# Fitting a minibinder to a Mycoplasmopsis kinase domain

An arginine stands out on the target, ringed by the binder's glutamates at one end of a largely helical site. It belongs to a deoxynucleoside kinase domain-containing protein from Mycoplasmopsis, paired here with a 94-residue minibinder.

Target sequence: MKIAISGMISSGKSSLTTSLVEYYSKFKPATFLSEFKEDDIVFHNLLKWHLQRRANVTLAFETYVMDSHISELTNIEAQMKRKYDEFDIFLDRFCVEHIIFAQNAFDLSSRHWKSYKKMVDQMINPTNIPDFVIFLDVDFDTFKKRLFKRNRSAEVDNWDTNYDYYKKMHSTYKQNFIDLCHEYNVNYAIINTNNLDENEVLKASVDLIEQNRKKLKNEN

Starting binder: MSREELVERLLDAFDETTGIDDFFEFREAFGELFDEVFDESGIDNISEDVRERLKTTLSYLAFHYKLELESADRDEIFEELAGLIDQILDIIDQ

Co-folded model of the target and the binder:
């Protein structure tokens, strides 16, 4: 089964995906797809220029990220199918979710947004959407606390410069996620993590995944 | 090949492919033209992986701008795409 973990930065996605791979590897082959490759020089330059707000580079960046998610999932699923009858793939975000970043980066009345949307509608299909998505919900205060607690990234050092960006992104992220999941027929569930520790989030995630497996098995 | 000529050749590749409406067919056709231009360019200081990623990036930009031709001035589209191609090609110098 292909399972994505979604949510804002610092929502605990990487910690949860690590724990899920460890848990499910005891029962069947399981693997993980990170959101980005560390050694991708093209990605790093596009990201740099996007953060510098260079005109139209956002188009290149958002389309590159979309393709990377689709291509990496297609490749790893093909590899797993050649070796195993049953397996799990855990994703750190997924293709449809990256439309949220484009929604915040473009003027939605612009020709750039309209053309981006037409293009991604041709790229996305049922074979490159995960079977199930878990969204990790955090309120803005919890997000802020977790971001500052890490104290290891450009996000903290540039907080005053990026405050309005983070606040806008957080204020719309969950609703945009829900709306996009409905548009592309994505199966999802939401975990409110504000008062849960890592073990409680893991347990809730396993319960939701197993419930979703039963549902898919009964539909076939 | 000069940077200016490289940009012009990639714009020619764009112009030759604007009639292709299917994204995957477009990507294949543009990619073949990209490979022809890069094979003739003399560029040998980037890995095959970096070259493939550049091809991917430019193919998607080209398709995006092909879609914009429906609603925008042709000269404006070509000027915008030329500028982005030139900027993305700066990766070759890294």
């Amino acid at each position: 089964m292909k399972i994505a973990i979604s949510g804002m930065i610092s929502s605990g996605k990487s910690s949860l995906t690590t724990s899920l791979v460890e848990y499910y590897s005891k029962f069947k082959p399981a693997t993980f797809l990170s959101e980005f490759k560390e050694d991708d020089i093209v990605f790093h330059n596009l990201l740099k220029w996007h953060l510098q707000r260079r005109a139209n580079v956002t188009l290149a960046f958002e389309t590159y990220v979309m393709d990377s998610h689709i291509s990496e999932l297609t490749n790893i699923e093909a590899q797993m199918k050649r070796k195993y009858d049953e397996f799990d793939i855990f994703l750190d975000r997924f293709c449809v979710e990256h439309i949220i970043f484009a929604q915040n980066a473009f003027d939605l009345s612009s020709r750039h947004w309209k053309s981006y949307k037409k293009m991604v509608d041709q790229m996305i299909n049922p074979t490159n959407i995960p079977d199930f998505v878990i969204f990790l919900d955090v309120d803005f205060d919890t997000f802020k606390k977790r971001l500052f607690k890490r104290n290891r990234s450009a996000e903290v050092d540039n907080w005053d410069t990026n405050y309005d960006y983070y606040k806008k992104m957080h204020s719309t992220y969950k609703q945009n996620f829900i709306d996009l999941c409905h548009e592309y027929n994505v199966n999802y569930a939401i975990i409110n993590t504000n008062n849960l520790d890592e073990n409680e989030v893991l347990k809730a995630s396993v319960d939701l995944i197993e419930q979703n497996r039963k549902k898919l098995k009964n539909e076939n | 090949m000069s940077r200016e000529e490289l940009v012009e050749r990639l714009l020619d590749a764009f112009d030759e492919t604007t009639g292709i409406d299917d994204f995957f067919e477009f990507r294949e056709a543009f990619g073949e033209l990209f490979d022809e231009v890069f094979d003739e360019s003399g560029i040998d200081n980037i890995s095959e992986d970096v070259r493939e990623r550049l091809k991917t990036t430019l193919s998607y930009l080209a398709f995006h701008y092909k879609l914009e031709l429906e609603s925008a001035d042709r000269d404006e589209i070509f000027e915008e795409l030329a500028g982005l191609i030139d900027q993305i090609l700066d990766i070759i110098d890294q």

All structures and binding effects here are computed estimates that only experiments could confirm. Each round makes one or more replacements in the template, meaning the best binder so far.

## Round 1

Q: Would tyrosine 65 to threonine, with glutamate 68 to leucine, make predicted binding weaker or stronger?

A: Weaker, most likely, so the template stays. Binder position 65 loses its hold on target Leu59. Binder Leu68 still touches target Arg111, but gives up the glutamate's salt bridge there and its hydrogen bond to target His112. Either replacement could be responsible.

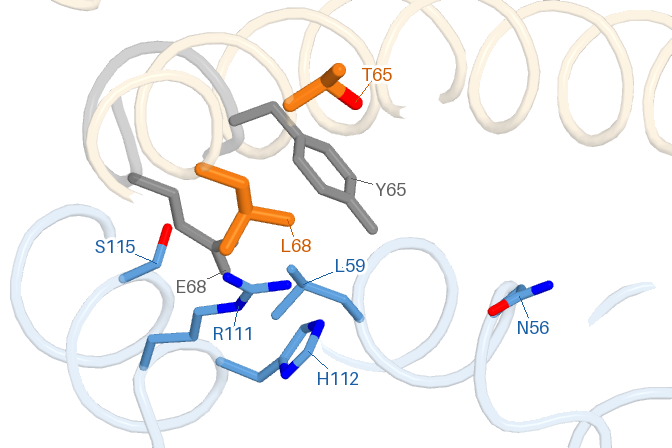
Tyrosine 65 to threonine and glutamate 68 to leucine, with old side chains gray, new ones orange, and target residues, including Leu59 and Arg111, blue. Throughout, dashed lines are the polar contacts of just the one model drawn; only those that persist from model to model count as bonds in the text.

## Round 2

Q: What does isoleucine 91 to histidine do to the modelled affinity?

A: Lowers it, so isoleucine stays. Binder Ile91 nestles against target Val42, Asn45 and Trp49. Histidine retains only Trp49 and adds a hydrogen bond to target Arg54, apparently a poor trade for the lost packing.

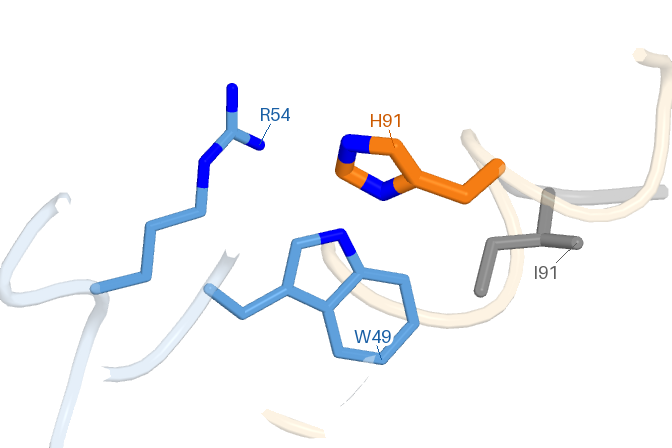
Isoleucine 91 to histidine near target Trp49 and Arg54, with the old binder laid onto the new pose.

## Round 3

Q: Is the glutamate 80 to glutamine variant expected to keep, gain or lose binding?

A: Likely to lose binding, and it is dropped. The salt bridge to target Arg111 becomes a hydrogen bond. Glutamine has nearly the same shape as glutamate, so the missing negative charge is the probable cause.

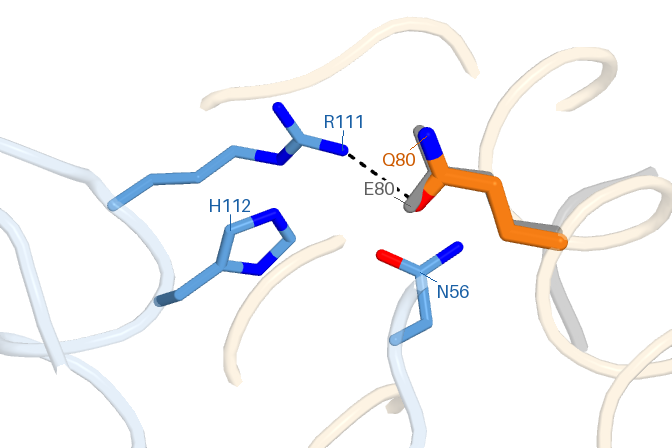
Glutamate 80 to glutamine beside target Asn56, Arg111 and His112.

## Round 4

Q: How does isoleucine 88 to tyrosine rate: helps, hurts, or neutral?

A: Hurts predicted binding, so isoleucine remains. Binder Ile88 only grazes target Leu46, Trp49 and Ala60. Tyrosine presses against Leu46 and Ala60, while binder Leu84 loses target Val57. The larger ring may disturb the neighboring fit.

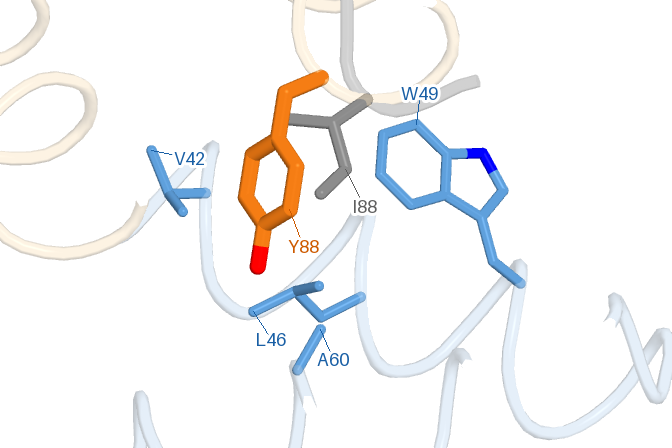
Isoleucine 88 to tyrosine among target Val42, Leu46, Trp49 and Ala60.

## Round 5

Q: Would glutamine 94 to threonine weaken or strengthen computed binding?

A: Probably neither, and the template is unchanged. The binder's terminal Gln94 hydrogen-bonds to target Asn45, which the shorter threonine scarcely reaches. That bond seems to contribute little, perhaps because chain ends tend to be mobile.

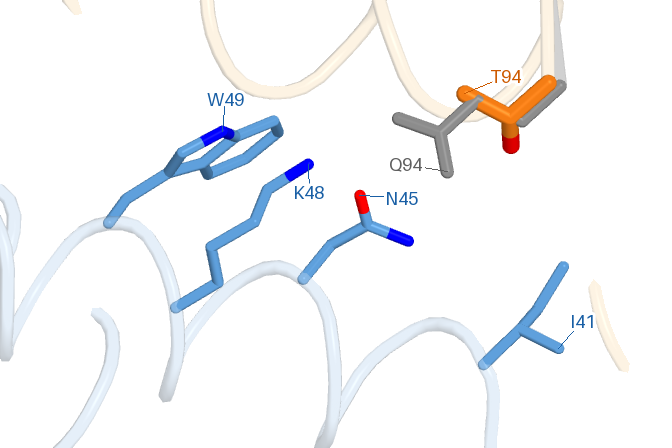
Glutamine 94 to threonine near target Asn45, Lys48 and Trp49.

## Round 6

Q: What does leucine 61 to alanine do to predicted affinity?

A: Raises it, making this the new template. Binder Leu61 rests on target Leu59 and Ala60, whereas alanine makes no lasting contact. Elsewhere, binder His64 gains a hydrogen bond to target Ser115 and binder Gln87 meets target Arg54, though some other packing is lost. Removing bulk may let the surfaces settle together.

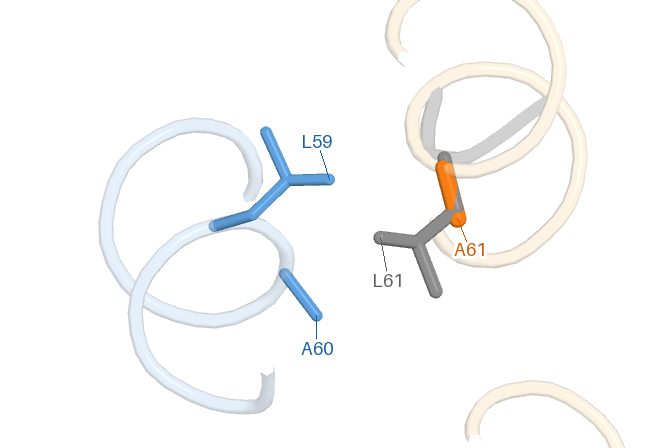
Leucine 61 to alanine opposite target Leu59 and Ala60.

## Round 7

Q: With threonine 57 to alanine and tyrosine 65 to phenylalanine, should we expect binding to hold, rise or fall?

A: Likely to rise, and both enter the template. Binder position 57 switches from target Leu46 to Tyr64, which binder Thr56 now touches too. Binder Phe65 keeps target Leu59 and trades a hydrogen bond with target Asn56 for packing. Both replacements remove a hydroxyl, which may suit these partly nonpolar surfaces, but neither can take sole credit.

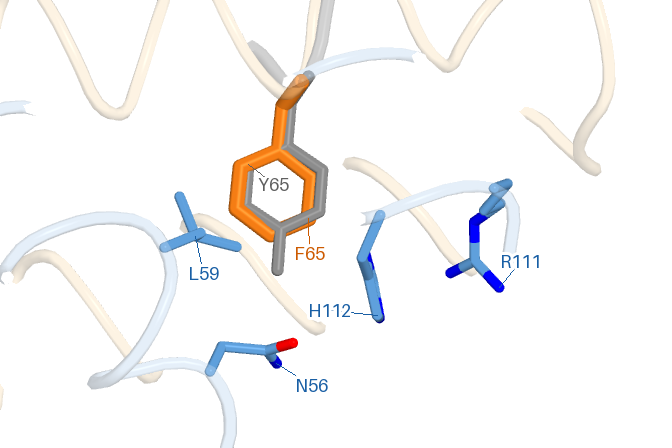
Tyrosine 65 to phenylalanine near target Asn56, Leu59 and His112.

## Round 8

Q: Does arginine 53 to tyrosine, with glutamine 94 to serine, help, hurt or make no difference?

A: It hurts predicted binding badly, and both are discarded. Binder Tyr53 still touches target Asp40 and Val42, but lacks arginine's salt bridge to Asp40 and hydrogen bond to target Tyr64. Binder Ser94 lets go of target Asn45, and binder Gln87 loses target Arg54. Round 5 tolerates losing the Asn45 bond, so tyrosine is the likelier cause, though it is not tested alone.

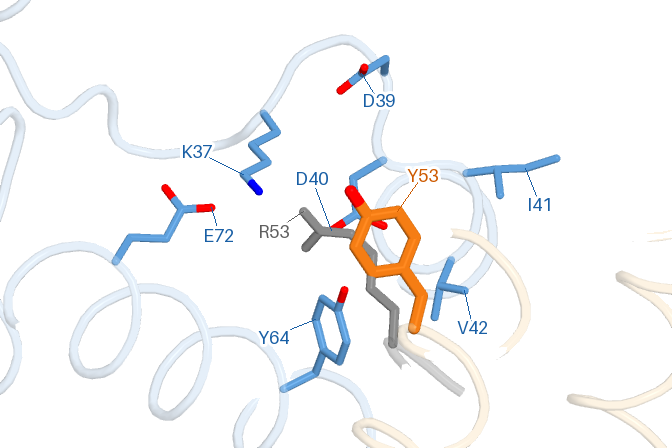
Arginine 53 to tyrosine among target Lys37, Asp40, Val42 and Tyr64.

## Round 9

Q: Would aspartate 90 to leucine give weaker or stronger modelled binding?

A: Roughly equal, so aspartate stays. Both side chains lie against target Trp49, and binder Gln87 loses its packing with target Arg54. A greasier residue here brings no evident advantage.

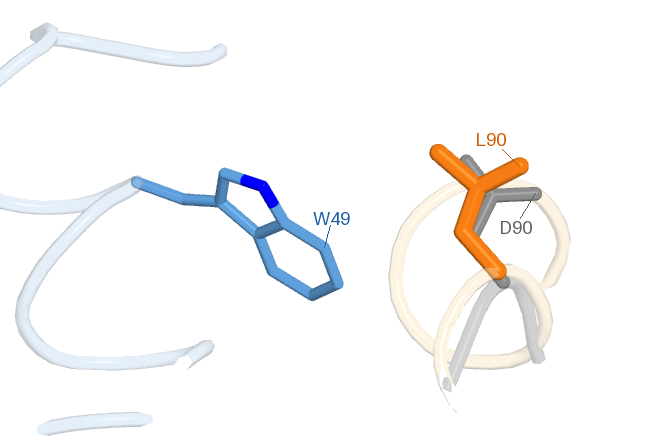
Aspartate 90 to leucine beside target Trp49.

## Round 10

Q: What does glutamine 87 to isoleucine do to computed affinity?

A: Nothing meaningful, and glutamine is retained. Isoleucine preserves contact with target Trp49 and Arg54, gives up the hydrogen bond to Arg54, and reaches target Val57. The gain and loss may cancel.

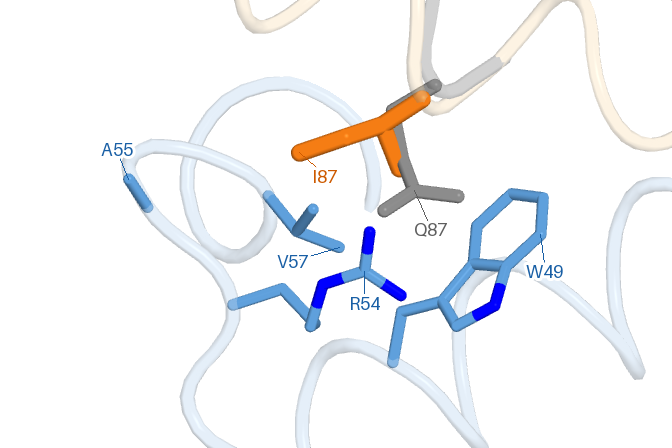
Glutamine 87 to isoleucine near target Trp49, Arg54 and Val57.

## Round 11

Q: Is the tyrosine 60 to leucine variant predicted to keep, gain or lose binding?

A: Likely to gain binding, and it becomes the template. Leucine stays against target Thr63, Asp67 and Met119, without tyrosine's hydrogen bond to Asp67 or contact with target Met123. Binder His64 exchanges its hydrogen bond to target Ser115 for bonds to the backbone of target His112 and Tyr116, and meets Met119. The smaller side chain may let this helix seat better.

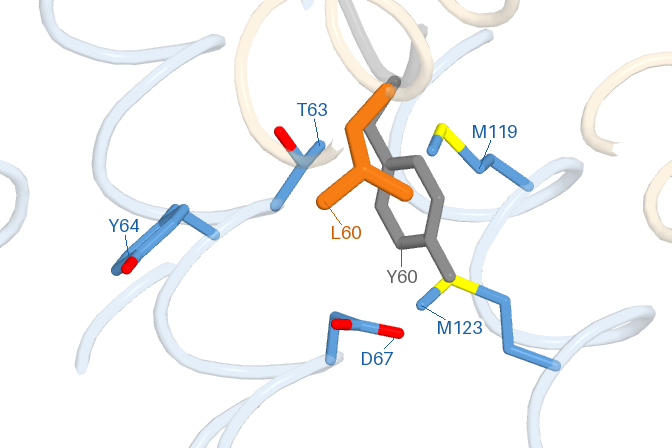
Tyrosine 60 to leucine among target Thr63, Asp67, Met119 and Met123.

## Round 12

Q: How does arginine 53 to histidine rate: helps, hurts, or neutral?

A: Neutral for predicted binding, so arginine stays. Histidine still touches target Asp40 and Val42, with a hydrogen bond to Asp40 replacing the salt bridge. The bond to target Tyr64 disappears, perhaps offset by less repulsion from target Lys37.

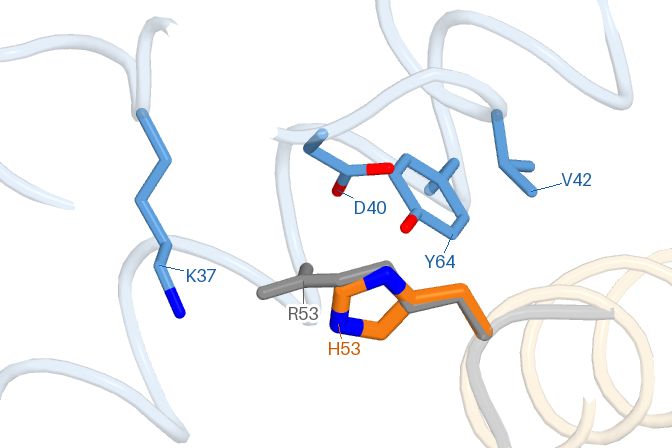
Arginine 53 to histidine near target Lys37, Asp40, Val42 and Tyr64.

## Round 13

Q: Would glutamate 68 to threonine make expected binding weaker or stronger?

A: Probably neither, and the template stands. Threonine only brushes target Arg111, His112 and Ser115, losing glutamate's salt bridge and hydrogen bond. Binder His64 also rearranges, losing its bonds to the target backbone while finding another to His112. The contacts do not explain why this costs so little.

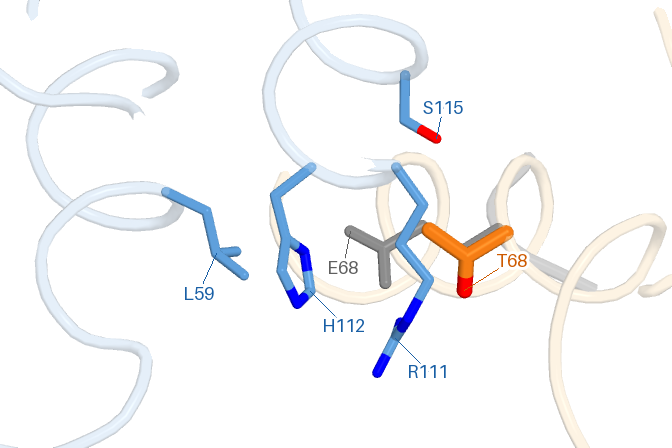
Glutamate 68 to threonine beside target Arg111, His112 and Ser115.

## Round 14

Q: What does aspartate 21 to histidine do to modelled affinity?

A: Affinity holds steady, and aspartate remains. This binder loop residue keeps its hydrogen bond to target Gln122. The bond runs through the backbone, which probably explains why the side chain can change.

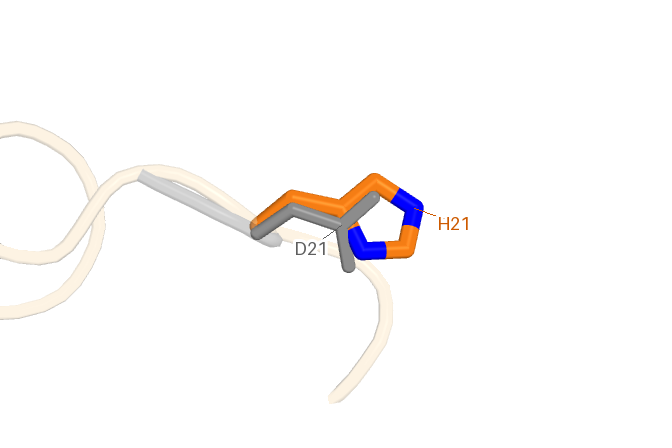
Aspartate 21 to histidine, with no target residue close enough to be drawn.

## Round 15

Q: With leucine 60 to isoleucine and isoleucine 88 to valine, is the binder expected to keep, gain or lose binding?

A: Likely to lose binding, so neither is adopted. Binder Ile60 touches the same target residues as leucine, while binder Val88 no longer grazes target Ala60. Binder His64 and Leu84 lose packing with target His112 and Leu59, respectively. Altered branching, lost volume or both may loosen the fit.

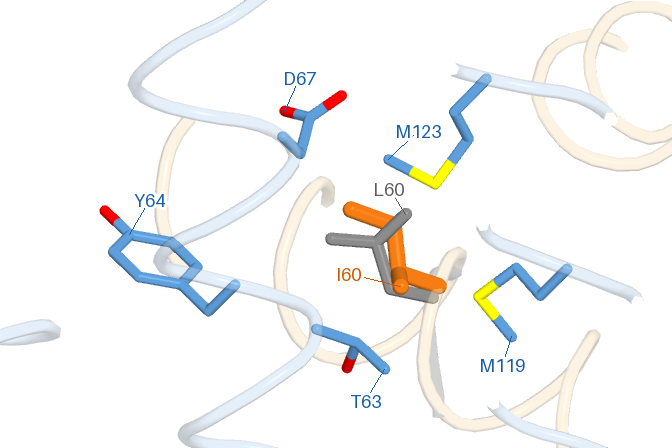
Leucine 60 to isoleucine among target Thr63, Asp67 and Met119.

## Round 16

Q: Does arginine 53 to lysine help, hurt or make no difference?

A: No real difference to predicted binding, so arginine is kept. Lysine remains against target Asp40 and Val42, and near target Lys37, but loses the Asp40 salt bridge and the hydrogen bond to target Tyr64. Those bonds look dispensable, so their loss alone is unlikely to explain round 8.

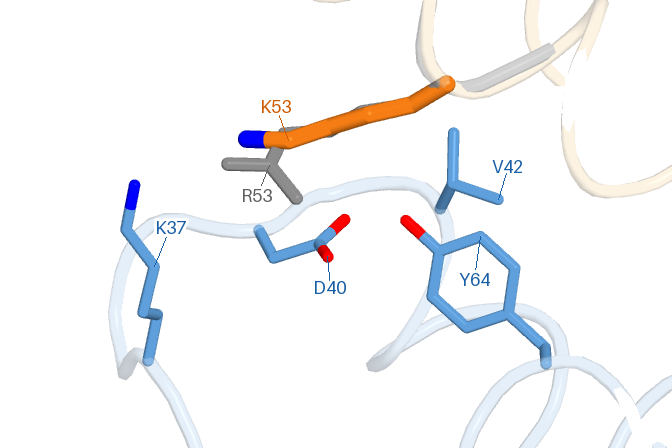
Arginine 53 to lysine near target Lys37, Asp40, Val42 and Tyr64.

## What this target wants

The best design is the template from round 11, predicted to bind far better than the start, with a confidently modelled interface. It carries threonine 57 to alanine, tyrosine 60 to leucine, leucine 61 to alanine and tyrosine 65 to phenylalanine.

Final binder: MSREELVERLLDAFDETTGIDDFFEFREAFGELFDEVFDESGIDNISEDVRERLKTALSLAAFHFKLELESADRDEIFEELAGLIDQILDIIDQ

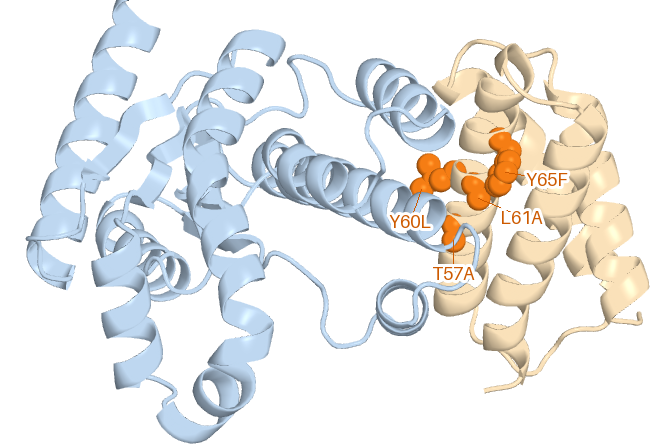
The final complex, with the target pale blue, the binder pale orange, and side chains that differ from the start as orange spheres.

Along the binder's third helix, the predictions favor nonpolar side chains without excess bulk: alanine at 61 opposite target Leu59 and Ala60, and leucine at 60 against target Thr63 and Met119. Binder Ala57 and Phe65 are favored as a pair. Binder Phe23 and His64 also cover the area around target Met119, though neither is varied.

On the fourth helix, the predictions favor a negative charge at 80 for target Arg111, isoleucine at 91 against target Val42 and Trp49, and isoleucine at 88. Binder positions 21, 68, 87, 90 and 94 each tolerate the single replacement tried, and 53 accepts arginine, histidine or lysine.

In the binder, they argue against tyrosine at 88, histidine at 91 and glutamine at 80. Tyrosine at 53, threonine at 65, isoleucine at 60 and valine at 88 are suspect, but only from paired replacements. Overall, the predictions favor side chains sized to fit this surface, even at the price of a hydrogen bond.